User: The target is the putative glycosyltransferase EpsJ from Bacillota: MDDLISVIIPCFNVEKYINRCLESVLRQTYQRLEIILVDDGSTDCTGSICDRYSKENEKIKVIHKENGGASSARNLGMMHATGKYIGFVDSDDWISDDFYSYLYELMITYNADIAECGYRLMDTCKSTIVCSEEINILNNSGLWTISSG

The starting antibody Fv is: VH: DVQLQESGPSLVKPSQTLSLTCSVTGDSVTSNSWSWIRKFPGNRLEYMGFVKSSGSTEYNPSLKSRISITRDTSKNQYYLDLNSVTTEDTATYYCANGSLSYWGQGTLVTVSA VL: DIVLTQSPATLSVTPGNSVSLSCRASQSISDFLHWYQQKSHESPRLLIKYVDLSMSGIPSRFSGSGSGTDFTLSINSVETEDFGMYFCQQNLDDPRTFGGGTKLEIK

Co-folded model of the target and the binder:
């Protein structure tokens, strides 16, 4: 079963880190990903790195905006997301190869009340997969550890 | 796992069209970008061009008047056509994905009278 | 087109020794520089993307460094399986271009 996950990555002046972040998302064992990079008015090479990735990787879409802070970048990314589920990754971090495969399996396994409120059901309720280093999003932090390089 | 395999003739006469096929398994030919690269005798590599998931193409300007990259979605294949070849087109031809992280095994094509 | 110049053209080394391979760009390419290995009768293998990001499964003895116009691939304690051709490649500007290669061979 291949529900689409939209991965939103707000980016601001992260030219030193963004490559590692994006490579970790691109090598995910979960294949049905839409990757949305929101360049929040970067003044370094972040924006051009994002554009090159988009040109070479069909999963990646880039939005350039004037600087407005991480919350505004996340909101803009969410507005463009088409996935049933939404994930977030910090542009200065990276994730293990099976991160989304694992989170997706947990969602499917425990979906009785919460997973029915997936993004596909936006008219009645909403739910979001928020993927952070803390794993508090699933309230299941003992199962997986986000690797930080 | 994405796998790519080149096929086509190993010998082509000058002035003819060189035509190669890349068979893609483990991904859809319409879900990604797909490239052609060649390696000349003497180990010089040349990026030839690619076709995007949209069907649009980008070609190396040095080849633009002679090159065509197309797809067949029903066979999950994409193709290289290089017109009006000369002996200088003798090379090993590789198919690859858009980011050049997966490569086929390569096929040597000799252009000779 | 952006020209990538690799040196030396051939590098002879005794297994166990360390080596450095140079790639110099005709203009700044920031960190848009990638390294490939090609052994005899094999296709190119992507080793390192964006100067220093090792691909999955690449031995830790391979590392990359540099920025702008000057880039280096380092191999610490060369093993017999490492002999072959090494190419740098840039993707900042189109067309993407490759360096002329360095042949790493047994001394």
């Amino acid at each position: 079963m291949d529900d689409l996950i939209s991965v939103i990555i707000p980016c601001f002046n992260v030219e030193k880190y963004i490559n590692r972040c994006l490579e970790s998302v691109l090598r995910q064992t979960y294949q049905r990903l839409e990757i949305i990079l929101v360049d929040d008015g970067s003044t370094d090479c972040t924006g051009s790195i994002c554009d090159r990735y988009s040109k070479e990787n069909e999963k990646i879409k880039v939005i350039h905006k004037e600087n407005g802070g991480a919350s505004s970048a996340r909101n803009l990314g969410m507005m463009h997301a088409t996935g049933k589920y939404i994930g977030f990754v910090d542009s200065d971090d990276w994730i293990s190869d099976d991160f989304y495969s694992y989170l997706y399996e947990l969602m499917i396994t425990y979906n009785a009340d919460i997973a029915e409120c997936g993004y596909r059901l936006m008219d009645t309720c909403k739910s979001t997969i928020v993927c952070s280093e803390e794993i508090n999003i699933l309230n299941n932090s003992g199962l997986w550890t986000i690797s930080s390089g | 796992d994405v796998q790519l395999q080149e096929s086509g003739p190993s010998l082509v006469k000058p002035s003819q069209t060189l035509s190669l096929t890349c068979s893609v398994t483990g991904d859809s030919v319409t879900s990604n970008s797909w490239s052609w690269i060649r390696k000349f005798p003497g180990n010089r590599l040349e990026y030839m061009g690619f076709v995007k998931s949209s069907g649009s193409t980008e070609y190396n300007p040095s080849l633009k008047s002679r090159i065509s990259i197309t797809r067949d979605t029903s066979k999950n294949q994409y193709y290289l056509d290089l017109n009006s070849v000369t002996t200088e087109d003798t090379a090993t031809y590789y198919c690859a994905n858009g980011s050049l992280s997966y490569w086929g095994q390569g096929t040597l094509v000799t252009v000779s009278a | 087109d952006i020209v990538l110049t690799q040196s030396p053209a051939t590098l002879s080394v005794t297994p166990g020794n360390s080596v450095s391979l140079s790639c110099r760009a005709s203009q700044s390419i920031s960190d848009f520089l990638h390294w490939y290995q090609q052994k005899s009768h094999e296709s190119p293998r992507l080793l390192i993307k964006y100067v220093d990001l090792s691909m999955s499964g690449i031995p830790s003895r391979f590392s990359g460094s540099g920025s702008g116009t000057d880039f280096t691939l380092s191999i610490n304690s060369v093993e017999t399986e490492d002999f072959g051709m090494y190419f740098c490649q840039q993707n900042l500007d189109d067309p993407r271009t490759f360096g002329g290669g360095t042949k790493l061979e047994i001394k």

Where is the site?

Model: It is a mostly helical, highly charged surface. Target N19, R20, E23, R27, C45, S48, I49, R52, Y53, K55 and E56 lie in helices, and E15, N57 and E58 in loops. Numbering runs sequentially along each chain, without an antibody scheme. All structures and binding effects here are computed predictions, not measurements.

User: What does light-chain D31->N do?

Model: This CDR-L1 aspartate has no contacts to describe, since the starting Fv cannot be reliably placed on the target. The mutant is predicted to bind far more tightly and becomes the running best. The new asparagine hydrogen-bonds to target N19. An amide can donate as well as accept hydrogen bonds, which may suit this spot better than a negative charge.

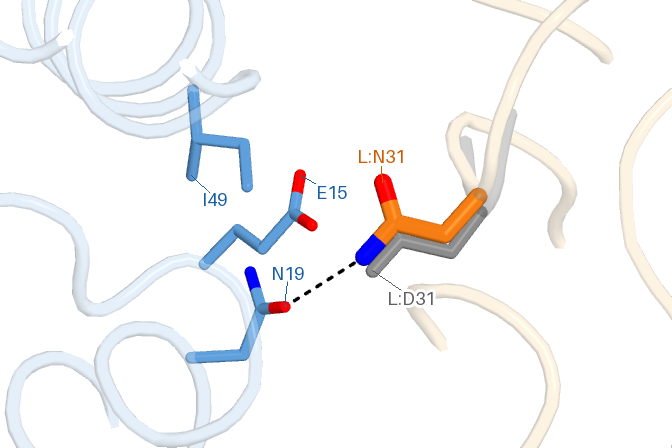
Light-chain D31->N is shown near target E15, N19 and I49, with the old side chain gray, the new one orange and target residues blue. Throughout, dashed lines are the polar contacts of just the one model drawn; the text goes by what most predictions agree on, which may be fewer bonds.

User: What about heavy-chain S99->R + light-chain N91->D?

Model: Heavy-chain S99, in CDR-H3, shares a backbone-to-backbone hydrogen bond with target E56. Light-chain N91, in CDR-L3, rests against target R52, makes a backbone hydrogen bond with it and also hydrogen-bonds to E56. The pair is predicted to weaken binding greatly and is dropped. No dependable pose remains. Aspartate may repel E56, or arginine may crowd it, but the two effects cannot be separated.

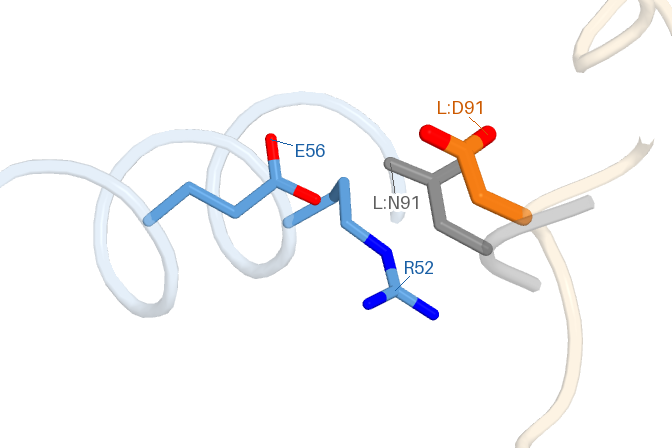
Light-chain N91->D is shown with target R52 and E56.

User: And light-chain L53->V + R96->S?

Model: L53, in CDR-L2, lies against target N19, R20 and E23. R96, in CDR-L3, packs against target E56 and forms a salt bridge with it, despite sitting near the positive target R52. This mutant comes out far behind in the prediction, so the running best stands. Its placement is uncertain. Both side chains shrink, so lost packing, the lost salt bridge or both could be responsible.

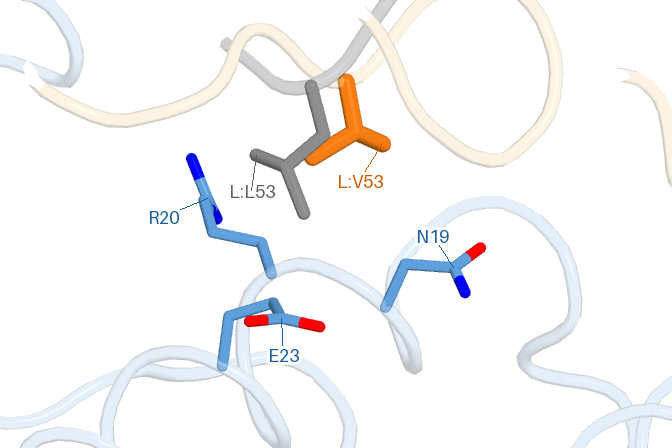
Light-chain L53->V appears beside target N19, R20 and E23.

User: How does light-chain N91->L fare?

Model: This removes the asparagine that hydrogen-bonds to target R52 and E56. The mutant is expected to be a much weaker binder and is set aside. It has no well-defined binding position. Leucine is similar in size but has no polar group, which suggests that this charged spot needs a hydrogen-bonding side chain.

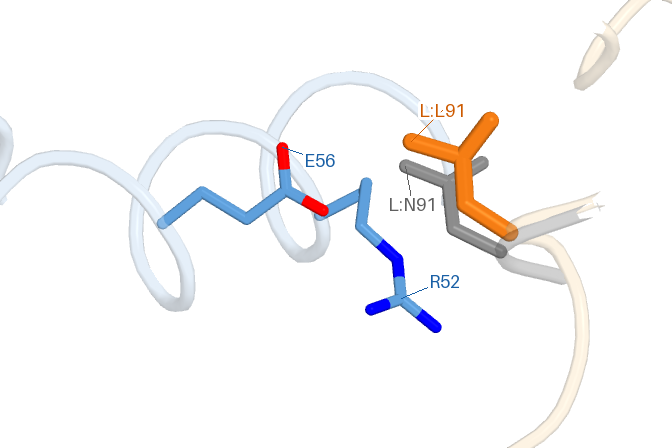
Light-chain N91->L is drawn with target R52 and E56.

User: What happens with light-chain R96->Q?

Model: The arginine pairs with target E56 while lying close to target R52. The mutant is predicted to bind more weakly, so arginine stays. Glutamine only grazes those two residues, and heavy-chain S99 loses its backbone hydrogen bond to E56. The salt bridge seems to outweigh any repulsion from R52, and may help keep CDR-H3 seated.

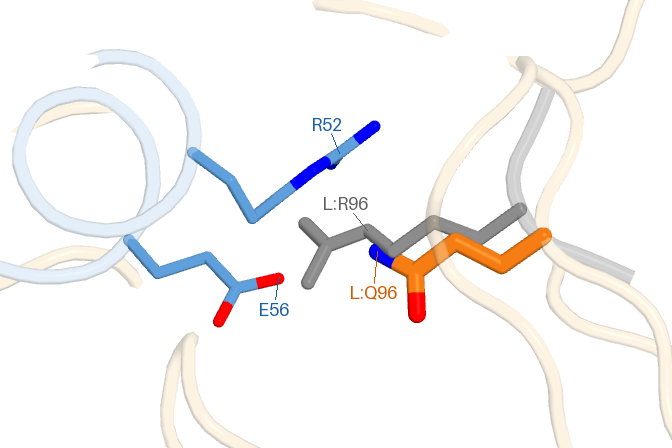
Target R52 and E56 accompany light-chain R96->Q.

User: What about heavy-chain S33->A?

Model: This CDR-H1 serine touches target E58 and hydrogen-bonds to it. Predicted binding is about the same, and the running best keeps serine. Alanine makes only faint contact with E58, so that hydrogen bond appears to add little, perhaps because water can satisfy the glutamate instead.

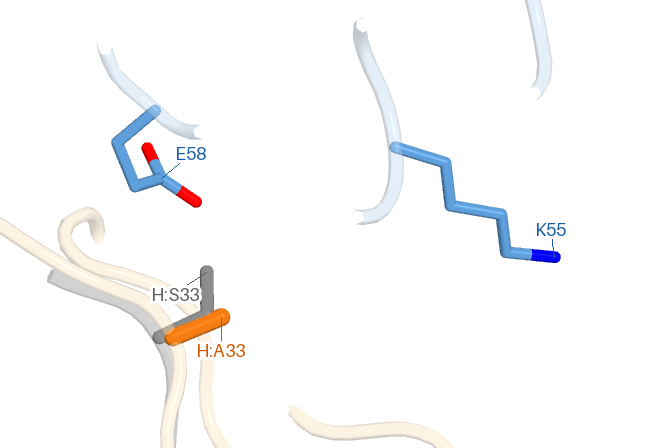
Heavy-chain S33->A is shown near target K55 and E58.

User: And heavy-chain F50->Y?

Model: The phenylalanine, in CDR-H2, packs against target K55. Tyrosine is predicted to weaken binding sharply and is not kept. The complex can no longer be modelled with confidence, so contacts do not reveal the cause. The only addition is a hydroxyl, which may lack room or be buried without a partner.

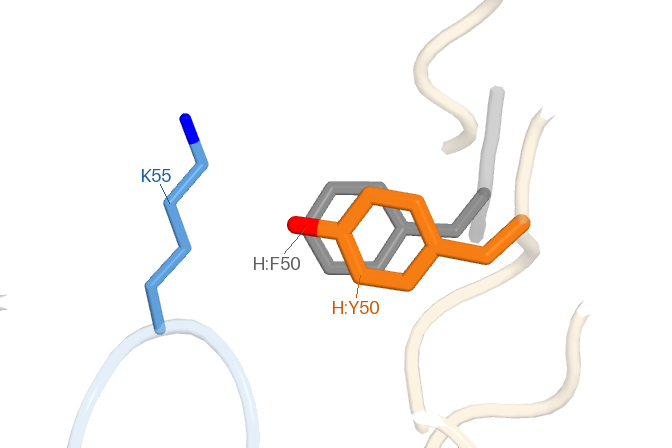
Heavy-chain F50->Y appears with target K55.

User: What comes of heavy-chain S54->D + S99->A?

Model: Heavy-chain S54, in CDR-H2, has no consistent target contact, while S99 has its backbone hydrogen bond with target E56. The mutant comes out ahead in the prediction, and both replacements join the running best. The aspartate also finds no lasting partner, and the alanine packs against E56 in place of the hydrogen bond. Better packing or an indirect charge effect is possible, but neither replacement can be credited alone.

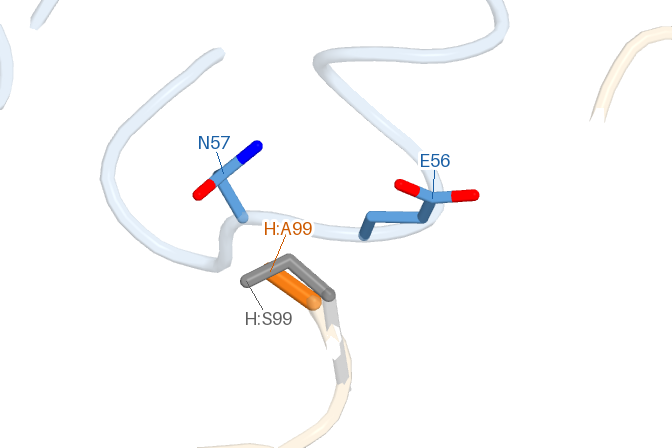
Heavy-chain S99->A is drawn beside target E56 and N57.

User: How about heavy-chain G98->A + light-chain L92->K?

Model: The CDR-H3 glycine scarcely reaches target E56, and the CDR-L3 leucine has a backbone hydrogen bond with target R52. This mutant is predicted to bind better and becomes the running best. Alanine now packs against E56, lysine only brushes R52, and heavy-chain S33 regains a hydrogen bond to target E58. The added methyl might fill a gap or stiffen the loop, though the lysine could matter too.

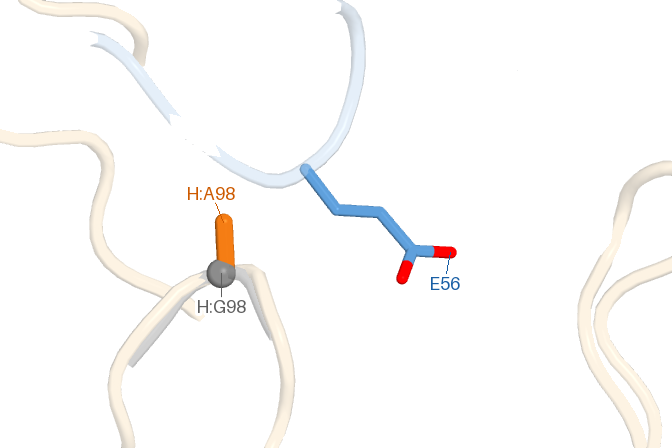
Heavy-chain G98->A is shown with target E56.

User: What does heavy-chain S33->K do?

Model: The serine again touches and hydrogen-bonds to target E58. The mutant comes out roughly level in the prediction, so serine remains. Lysine lies against E58 and hydrogen-bonds to the backbone of target S54 and K55, while heavy-chain S53 loses a backbone hydrogen bond with E58. The gains and losses may cancel.

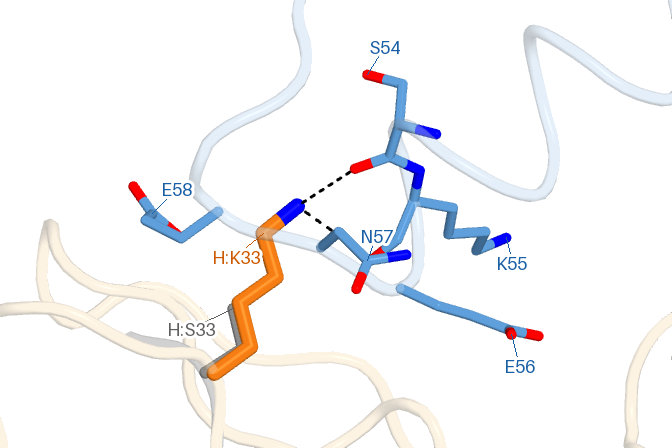
Heavy-chain S33->K is shown with target S54, K55, E56, N57 and E58.

User: And heavy-chain S33->L + light-chain F32->Y?

Model: The serine contacts target E58, and the phenylalanine, in CDR-L1, packs against target I49 and R52. The mutant is predicted to bind far worse and is discarded. No reliable pose emerges. Since heavy-chain position 33 tolerates alanine and lysine, suspicion falls on the new hydroxyl near nonpolar I49, although a branched leucine could also fit poorly.

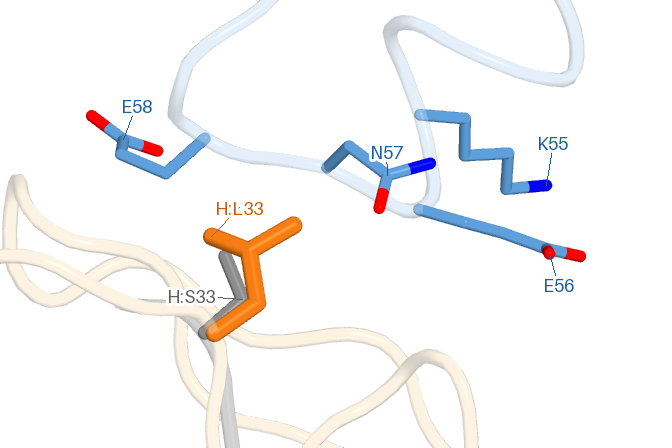
Heavy-chain S33->L appears near target K55, E56, N57 and E58.

User: What about light-chain Y50->H?

Model: This CDR-L2 tyrosine rests on target N19 and Y53. The mutant is expected to be a weaker binder, leaving the running best unchanged. Histidine touches the same two residues, and light-chain L53 picks up contact with target E23, but light-chain N31 loses its hydrogen bond to N19. The smaller, more polar ring may pack less well while still occupying the space.

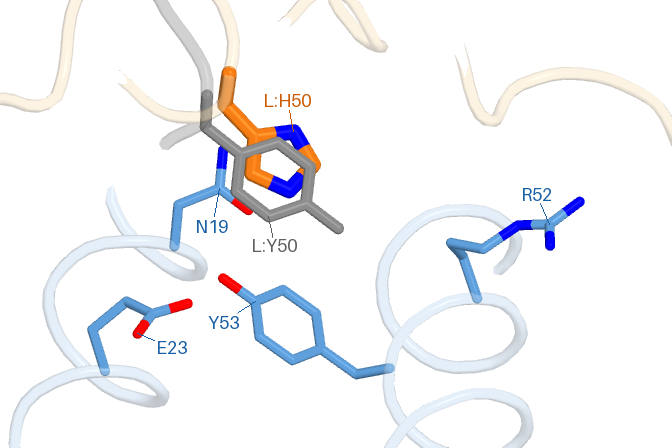
Light-chain Y50->H is drawn with target N19, E23, R52 and Y53.

User: How does heavy-chain S33->Y + light-chain F32->Q fare?

Model: These replace the serine bonded to target E58 and the ring lying on target I49 and R52. The mutant is predicted to bind much more weakly and is not carried forward. The tyrosine spreads across target K55, E56, N57 and E58, and the glutamine hydrogen-bonds to target N19. Heavy-chain E58 gains packing with target K55, while light-chain Y50 reaches target E23 and hydrogen-bonds to target Y53.

However, the phenylalanine's packing is gone, as is the backbone hydrogen bond between heavy-chain S53 and target E58. The new contacts apparently cannot compensate. Both mutants lacking light-chain F32 fall far behind in the prediction, which points to that ring without isolating it.

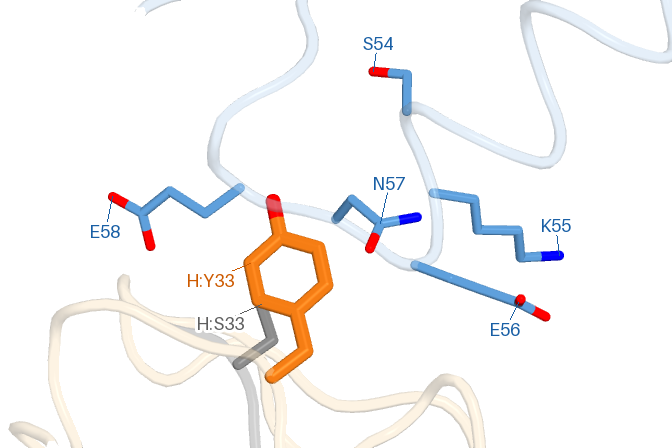
Heavy-chain S33->Y is shown beside target S54, K55, E56, N57 and E58.

User: What happens with light-chain Y50->G?

Model: This removes the whole side chain that rests on target N19 and Y53. The replacement is predicted to strengthen binding and enters the running best. Glycine hardly contacts N19, but light-chain K49 now packs against target Y53, light-chain L53 meets target E23, and heavy-chain A99 forms a backbone-to-backbone hydrogen bond with target E56.

Light-chain N31 loses its bond to N19, just as with histidine, so that loss cannot explain the difference between them. Removing the ring entirely may let neighboring residues settle closer to the target.

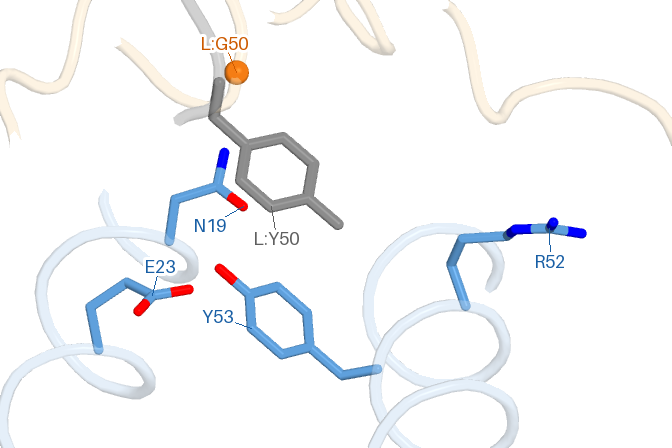
Light-chain Y50->G appears with target N19, E23, R52 and Y53.

User: And heavy-chain A98->G + A99->S?

Model: Both return to their starting residues. A98 packs against target E56, and A99 hydrogen-bonds to its backbone. Predicted binding is essentially unchanged, so the alanines stay. Glycine makes only glancing contact, while serine preserves the backbone bond. The alanines therefore seem dispensable here. Their earlier partners, heavy-chain S54->D and light-chain L92->K, may have contributed more than their contacts suggest, but the surrounding design has also changed since then.

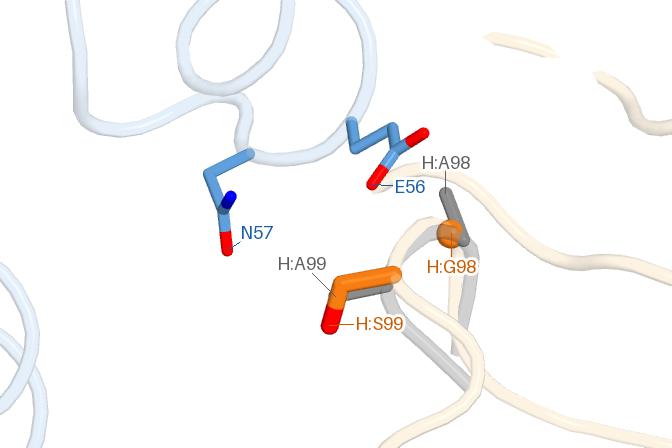
Heavy-chain A98->G + A99->S is shown with target E56 and N57.

User: Which design is best overall?

Model: It carries heavy-chain S54->D + G98->A + S99->A and light-chain D31->N + Y50->G + L92->K. It is predicted to bind far more tightly than the start, with a confidently modelled interface.

Its sequence is: VH: DVQLQESGPSLVKPSQTLSLTCSVTGDSVTSNSWSWIRKFPGNRLEYMGFVKSDGSTEYNPSLKSRISITRDTSKNQYYLDLNSVTTEDTATYYCANAALSYWGQGTLVTVSA VL: DIVLTQSPATLSVTPGNSVSLSCRASQSISNFLHWYQQKSHESPRLLIKGVDLSMSGIPSRFSGSGSGTDFTLSINSVETEDFGMYFCQQNKDDPRTFGGGTKLEIK

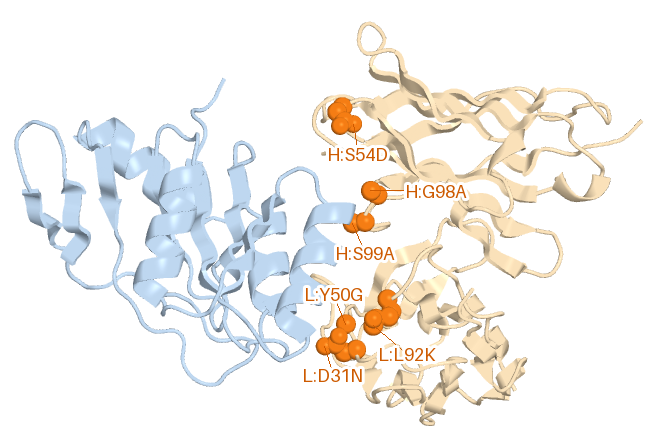
The final complex shows the target in pale blue and the binder in pale orange, with side chains that differ from the start as orange spheres.

User: What does this target want from a binder?

Model: The predictions favor polar, complementary partners around target R52, K55 and E56. Light-chain N91 supplies a hydrogen-bonding amide and light-chain R96 a positive charge for E56, both supported by single replacements. The final model also has salt bridges from light-chain D94 to target R52 and K55, heavy-chain E58 to target K55, and the light-chain framework residue K49 to target E23, though no mutant tests them.

For packing, they favor phenylalanine at heavy-chain 50, against target K55, and probably at light-chain 32, against target S48, I49 and R52. Near target N19, they favor asparagine over aspartate at light-chain 31, glycine over either ring at light-chain 50 and, less certainly, leucine at light-chain 53. Small residues suffice at heavy-chain 98 and 99. Heavy-chain S33 and S53 hold target E58, with position 33 also accepting alanine or lysine.

The changes to avoid are removing the amide or the positive charge that meets target E56, adding a hydroxyl to heavy-chain F50 and, probably, making light-chain F32 more polar. Extra contacts alone do not ensure tighter predicted binding.